# Mutations at a Modelled Antibody Interface with a CopC Domain-Containing Protein

The target was a CopC domain-containing protein, possibly one domain of it: MRIRSMMMGAAALVAVGTFAVHAQAEGFENIVLSASKDAKETQVTFAPDTAKIFLSADLTDAVASGSKLTVSWISVDSGGVAPANYKIDEVSFEIGKIENHVDSSMTKPDAGWPVGAYQVQIAVDGTMKEAVDFSVK

The starting binder was an antibody Fv, given as its heavy-chain (HC) and light-chain (LC) variable domains, each numbered sequentially: VH: EVKLVESGGGLGQPGGSLRLSCATSGFTSWSLHLNWARQPPGKALEWLGFIRENPPEVTTEYSASVKGRFTISRDNSQGILYLQMNTLRAEDSATYYCARSFFFGIGYWGQGTSVTVSS VL: DVLMTQTPLSLPVSLGDQASISCRFSQSLLRSNDNNYLEWYLQKSGQSPKLLIYKVSNRASGVPDRFSGSGSGTDFTLKISRVEAEDLGVYYCFQSLQTPYTFGGGTKLEIK

All structures and binding outcomes described here were computed by a structure prediction model; none was measured in an assay.

## HC CDR1 and the LC framework tyrosine

The first variant combined HC Ser31 to Gly with LC Tyr54 to Arg. In the starting design, which served as the baseline, HC Ser31 in CDR1 only grazed target Ala111. LC Tyr54, a framework residue, lay against target Tyr86, and its side chain hydrogen-bonded to the backbone of target Lys87. Predicted outcome for the pair: a plain loss of affinity, so the baseline was kept. The model gave no trustworthy placement for either new residue. A likely factor was charge, since arginine put a positive group where the baseline had an aromatic ring close to target Lys87.

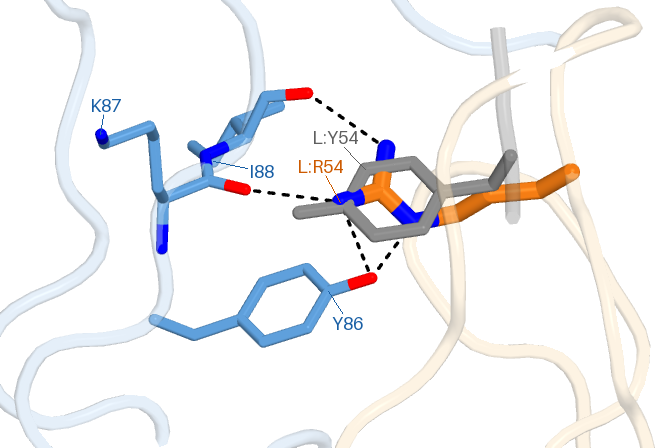
LC Tyr54 to Arg, with the old side chain in gray, the new one in orange and target residues Tyr86, Lys87 and Ile88 in blue. Here and below, any dashes link polar atoms that lie close in one sampled model; the text follows the consensus of the predictions, so the two can differ.

The next variant carried HC Ser31 to Trp and HC His33 to Lys, both in CDR1. Ser31 was the same light contact with target Ala111, while His33 packed more firmly against that alanine. Honestly, the double mutant looked like a large step backward in the prediction, and the baseline stood. Neither new side chain was positioned with confidence. Tryptophan is much larger than serine and may not have fitted. The lysine was harder to explain, because a positive charge near target Asp110 might have been expected to help.

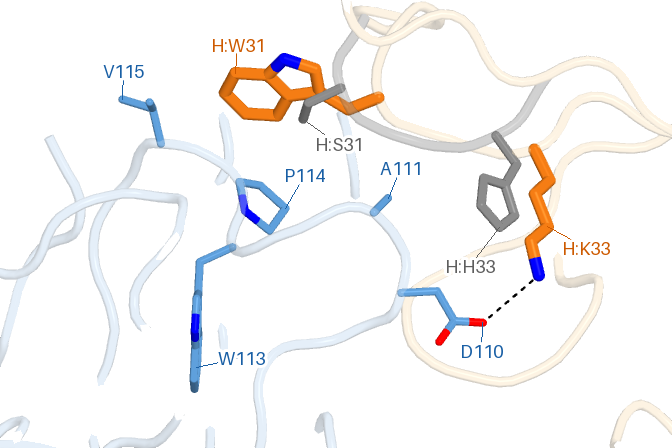
HC Ser31 to Trp and HC His33 to Lys, shown with target residues Asp110, Ala111, Trp113, Pro114 and Val115.

In the following variant, LC Arg31 became Thr and LC Tyr54 became Phe. Arg31, in LC CDR1, formed a salt bridge with target Asp110. Tyr54 again supplied its packing on target Tyr86 and its side-chain hydrogen bond to the backbone of Lys87. Together, the two mutations seemed to hurt predicted binding badly, and neither was carried forward. The new contacts could not be read reliably, but the chemistry suggested a reason: threonine has no charge to offer Asp110, and phenylalanine lacks the hydroxyl that tyrosine brings to a hydrogen bond.

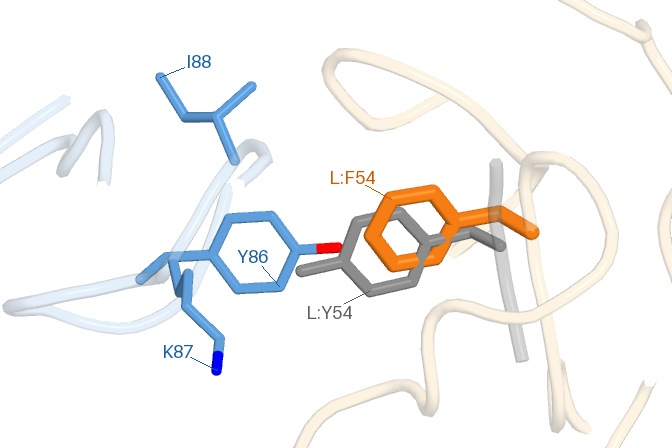
LC Tyr54 to Phe, shown with target residues Tyr86, Lys87 and Ile88.

## The HC loops around Val81, Tyr86 and Ala111

Two HC loops were altered at once in the next variant, with Leu32 to Phe in CDR1 and Arg100 to Gly in CDR3. Leu32 had no steady contact with the target in the baseline, and Arg100 made only a light one with target Val81. As far as predicted binding to the target went, the pair was plainly detrimental, and the baseline was unchanged. No dependable contacts were modelled for Phe32 or Gly100. Glycine has no side chain with which to reach Val81, which may have contributed, although the original contact was too slight to account for much.

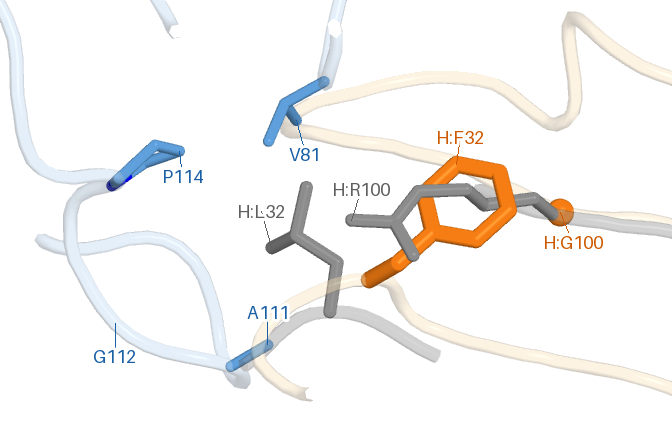
HC Leu32 to Phe and HC Arg100 to Gly, with the variant laid onto the earlier design's pose and target residues Val81, Ala111, Gly112 and Pro114 drawn.

The next variant placed lysine at two HC positions, Arg52 to Lys in CDR2 and Phe102 to Lys in CDR3. Arg52 packed on target Asp110 and Ala111. Phe102 sat among target Val81, Ala82, Pro83 and Tyr86, a largely nonpolar patch. What the double mutant did to predicted binding, relative to the baseline, was reduce it greatly, so both original residues stayed. The lysines had no confidently modelled positions. The likelier problem was at 102, where a charged, flexible side chain replaced an aromatic ring facing nonpolar neighbours, though the pair did not separate the two effects.

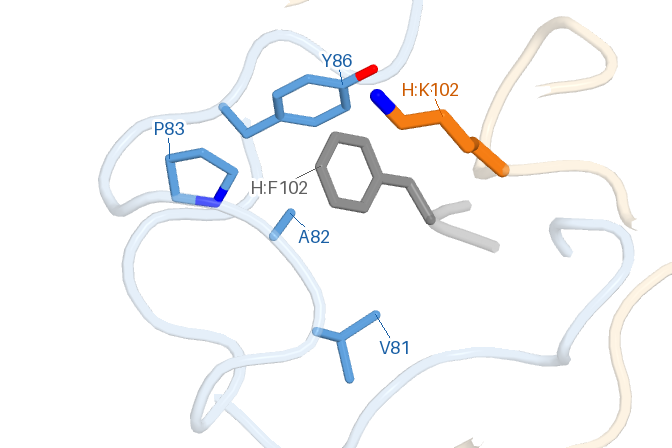
HC Phe102 to Lys, shown with target residues Val81, Ala82, Pro83 and Tyr86.

HC Asn54 to Phe, in CDR2, was then paired with LC Arg31 to His. Asn54 made a marginal contact with target Ala111, and Arg31 held its salt bridge with target Asp110. Predicted outcome: a plain loss of affinity, with neither mutation retained. The model did not settle on a reliable arrangement for the new residues. Histidine is usually only weakly charged near neutral pH, so it may have been a poorer partner than arginine for the acidic Asp110.

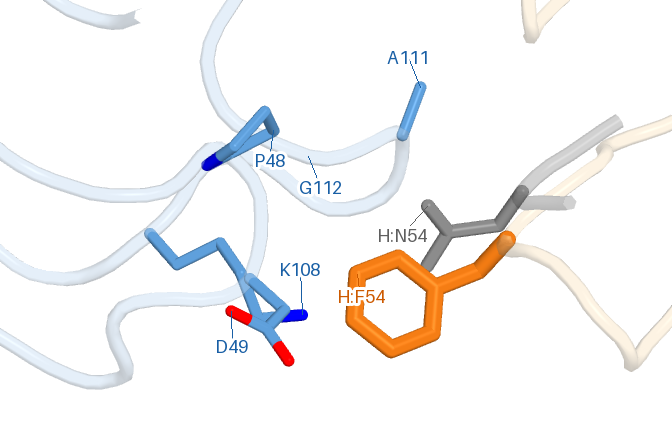
HC Asn54 to Phe, shown with target residues Pro48, Asp49, Lys108, Ala111 and Gly112.

The next variant changed HC His33 to Asp and HC Phe103 to Ile. His33 packed on target Ala111. Phe103, in CDR3, was the most widely connected residue in the baseline, touching target Ser75, Ala82, Tyr86, Ile88, Pro109, Pro114 and Tyr118. Honestly, this double mutant looked like a large improvement in the prediction, and both mutations entered the new baseline. Asp33 touched Ala111 only lightly, and Ile103 kept Tyr86, Ile88, Pro109 and Pro114. LC Tyr37 gained packing and a hydrogen bond to target Asp110, and LC Tyr54 gained packing on Lys87, while HC Phe102 lost Val81. The LC gains may have helped, but the direct contacts at 33 and 103 shrank and did not explain the size of the change.

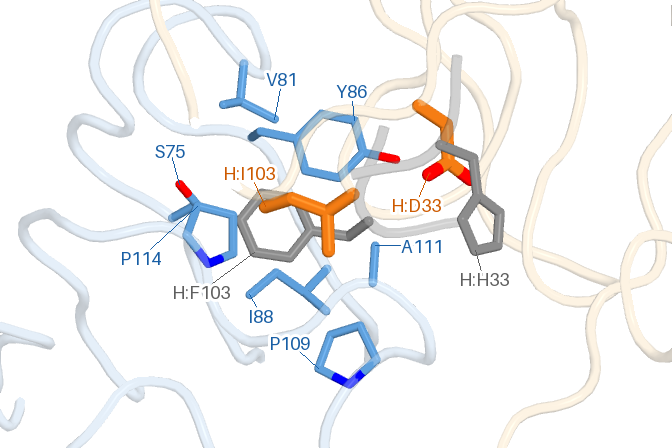
HC His33 to Asp and HC Phe103 to Ile, shown with target residues Ser75, Val81, Tyr86, Ile88, Pro109, Ala111 and Pro114.

## The Gly79 loop and the Asp89 edge

Against this new baseline, HC Thr28 to Asn in CDR1 was combined with HC Pro55 to Leu in CDR2. Thr28 brushed target Gly79, and Pro55 had no steady target contact. The pair seemed to hurt predicted binding severely, and the baseline remained in place. Neither replacement was modelled with a dependable pose. The lost contacts were too small to explain so large a drop, and the cause was left open.

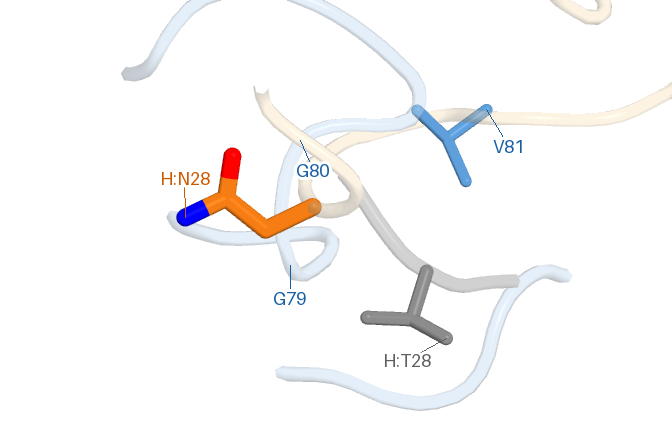
HC Thr28 to Asn, with the variant laid onto the earlier design's pose and target residues Gly79, Gly80 and Val81 drawn.

The next variant made two conservative changes, HC Phe102 to Tyr and LC Lys55 to Arg. Phe102 packed on target Ala82, Pro83 and Tyr86. Lys55, in LC CDR2, packed on target Asp89 and formed a salt bridge with it. As far as predicted binding was concerned, the pair was neutral, and it was not adopted. The binder nevertheless settled in a different pose, in which Tyr102 had no steady target contact and Arg55 made only light ones with Val81 and Ala111. The similar ranking therefore did not show that the substitutes filled the original roles.

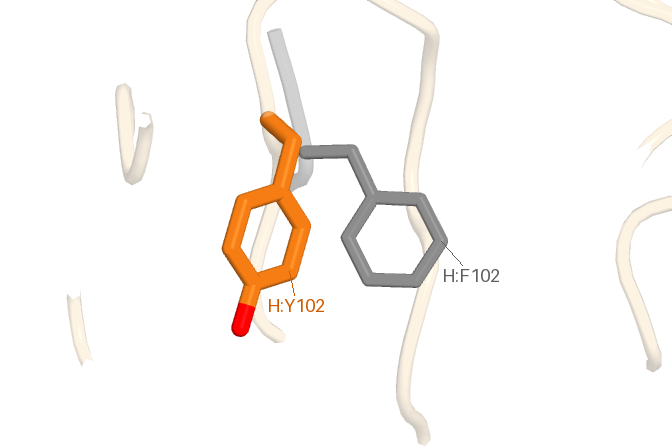
HC Phe102 to Tyr, with the old binder laid onto the new pose and no target residue close enough to be drawn.

HC Gly105 to Pro, in CDR3, was next joined with LC Asn58 to Lys, in CDR2. Gly105 had no steady contact with the target, whereas Asn58 hydrogen-bonded to target Asp89. What this variant did to predicted binding, relative to the baseline, was reduce it greatly, and both mutations were dropped. The new contacts were not resolved with confidence. Charge alone would have favoured lysine beside Asp89, so it did not explain the loss.

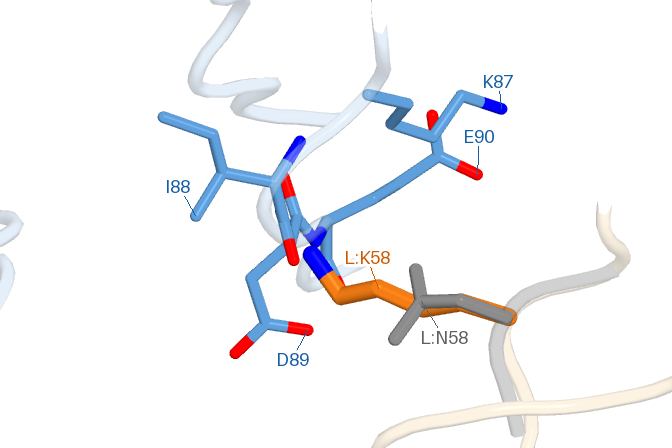
LC Asn58 to Lys, with the variant laid onto the earlier design's pose and target residues Lys87, Ile88, Asp89 and Glu90 drawn.

HC Thr28 to Asn returned in the following variant, now alongside HC Ser31 to Asp. Both baseline residues made only slight contacts, Thr28 with target Gly79 and Ser31 with target Ala111. Predicted outcome: a large loss of affinity, leaving the baseline as it was. Asn28 still touched Gly79 lightly, but Asp31 had no steady contact, and HC Arg52 no longer packed on target Asp110. A new negative charge in a region that includes Asp110 may have been unfavourable.

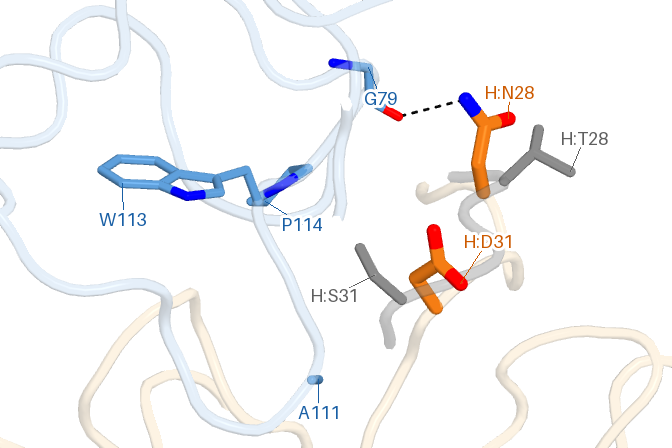
HC Thr28 to Asn and HC Ser31 to Asp, shown with target residues Gly79, Ala111, Trp113 and Pro114.

## HC CDR3, HC CDR1 and the strand at Ile88

The next variant paired HC Arg100 to Thr with HC Phe104 to Tyr, both in CDR3. In this baseline the Arg100 side chain hydrogen-bonded to the backbone of target Gly80. Phe104 made a hydrogen bond to target Tyr86 through its own backbone and packed on Ile88, Met106 and Pro109. Honestly, the double mutant looked like a wash in the prediction, and the baseline was kept. Thr100 had no steady contact, and the LC contacts of Tyr37 with Asp110 and of Tyr54 with Lys87 were lost. Tyr104 kept every contact of Phe104, plausibly because both side chains are aromatic and similar in size.

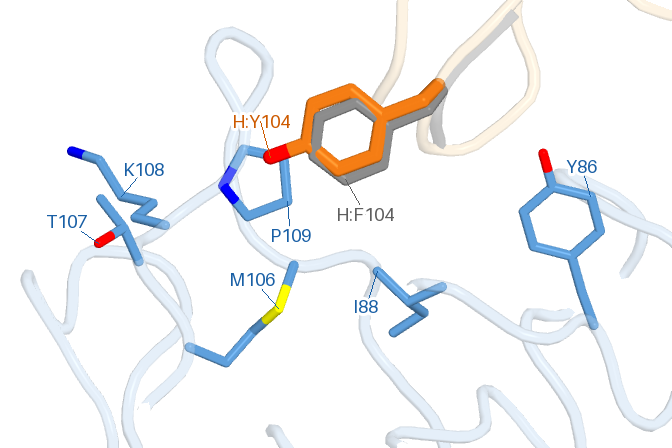
HC Phe104 to Tyr, shown with target residues Tyr86, Ile88, Met106, Thr107, Lys108 and Pro109.

HC Ser31 to Leu was then tested with LC Tyr37 to Lys. Ser31 grazed target Ala111, while Tyr37, in LC CDR1, packed on target Asp110 and hydrogen-bonded to it. The pair seemed to hurt predicted binding severely, and neither mutation was carried forward. No reliable new contacts were modelled. Lysine could in principle have paired with Asp110, so the loss was not a simple matter of charge; leucine, larger and less polar than serine, may have suited position 31 poorly.

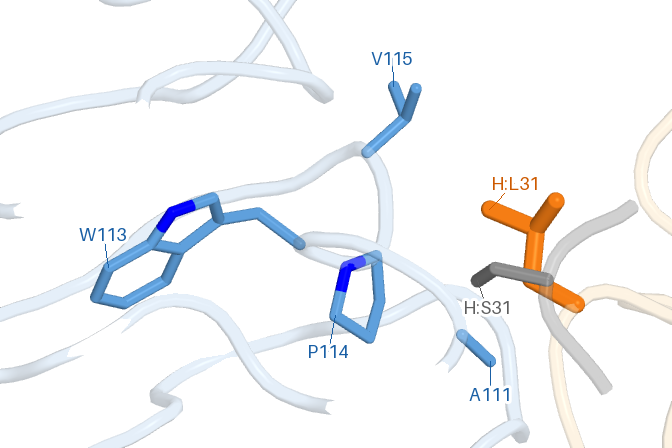
HC Ser31 to Leu, shown with target residues Ala111, Trp113, Pro114 and Val115.

Another CDR3 variant changed HC Ile103 to Phe, the residue of the starting design, together with HC Phe104 to Tyr. Ile103 packed on target Tyr86, Ile88, Pro109 and Pro114. Phe104 had the same backbone hydrogen bond and packing as before. As far as predicted binding went, the pair was plainly beneficial, and it became the new baseline. Phe103 touched Ser75, Ala82, Tyr86, Ile88, Pro114 and Tyr118, and Tyr104 kept its backbone hydrogen bond to Tyr86 and its packing on Ile88. HC Ser31 gained Pro114 and HC Tyr108 gained Pro83, while the LC Tyr37 and extra Tyr54 contacts disappeared. The larger aromatic ring at 103 probably helped by covering more of the nonpolar surface, though the two mutations were not separated.

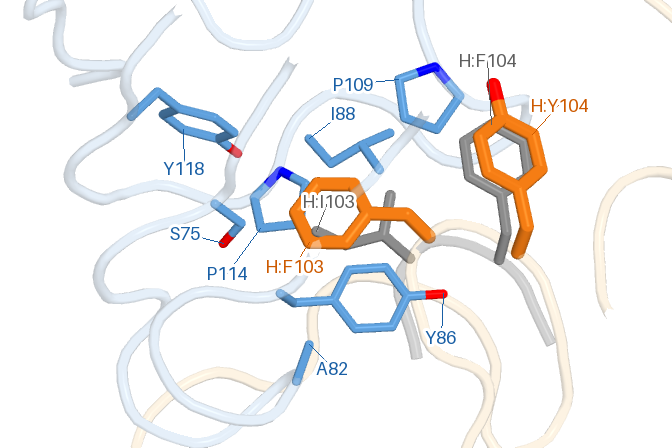
HC Ile103 to Phe and HC Phe104 to Tyr, shown with target residues Ser75, Ala82, Tyr86, Ile88, Pro109, Pro114 and Tyr118.

## The complete complex

That variant was the best design overall. It differed from the start at two positions, HC Asp33 and HC Tyr104, and its predicted binding was far better, although its modelled interface was only moderately confident. Its sequence was: VH: EVKLVESGGGLGQPGGSLRLSCATSGFTSWSLDLNWARQPPGKALEWLGFIRENPPEVTTEYSASVKGRFTISRDNSQGILYLQMNTLRAEDSATYYCARSFFYGIGYWGQGTSVTVSS VL: DVLMTQTPLSLPVSLGDQASISCRFSQSLLRSNDNNYLEWYLQKSGQSPKLLIYKVSNRASGVPDRFSGSGSGTDFTLKISRVEAEDLGVYYCFQSLQTPYTFGGGTKLEIK

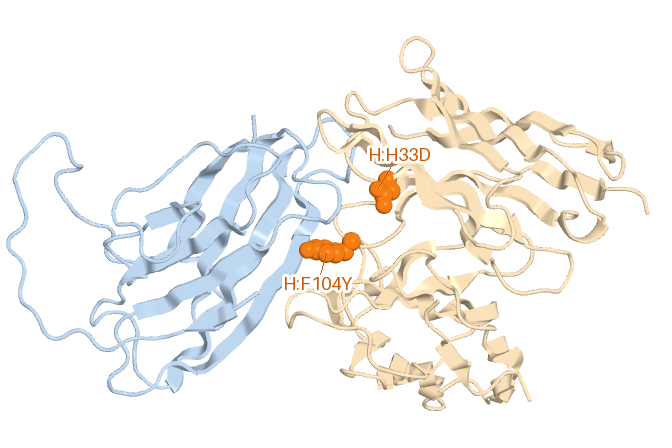
The whole final complex, with the target in pale blue, the binder in pale orange and the side chains that differ from the start as orange spheres.

## What this target asks of a binder

The predictions favoured an aromatic HC CDR3 against the nonpolar surface around target Ala82, Pro83, Tyr86 and Ile88. Phe102 and Phe103 supplied most of that packing. Lysine at 102 appeared in a much weaker variant, and isoleucine at 103 was tolerated but later gave way to phenylalanine in a better pair. At 104, tyrosine was neutral in one pair and part of an improvement in another, so an aromatic residue suited the site, with no proof that tyrosine was superior.

The LC contributed polar and charged contacts. The predictions favoured tyrosine at 54, for both its ring and its hydroxyl, and arginine at 31, opposite Asp110. Lys55 and Asn58 both engaged Asp89 in the final model. Arginine at 55 was neutral only in a shifted pose, and lysine at 58 fared badly alongside another mutation.

In HC CDR1, the safest choices were to keep Thr28 and Ser31. Both variants with Asn28 fell far behind, as did those with tryptophan, aspartate or leucine at 31; the one with glycine there was also worse. Every one of them carried a second mutation, so the blame remained shared. Asp33 belonged to both improved baselines, but its contacts did not reveal why. Overall, the predictions advised against placing charge in the nonpolar CDR3 patch, removing the LC partners of Asp110 and Lys87, or putting bulk at HC position 31.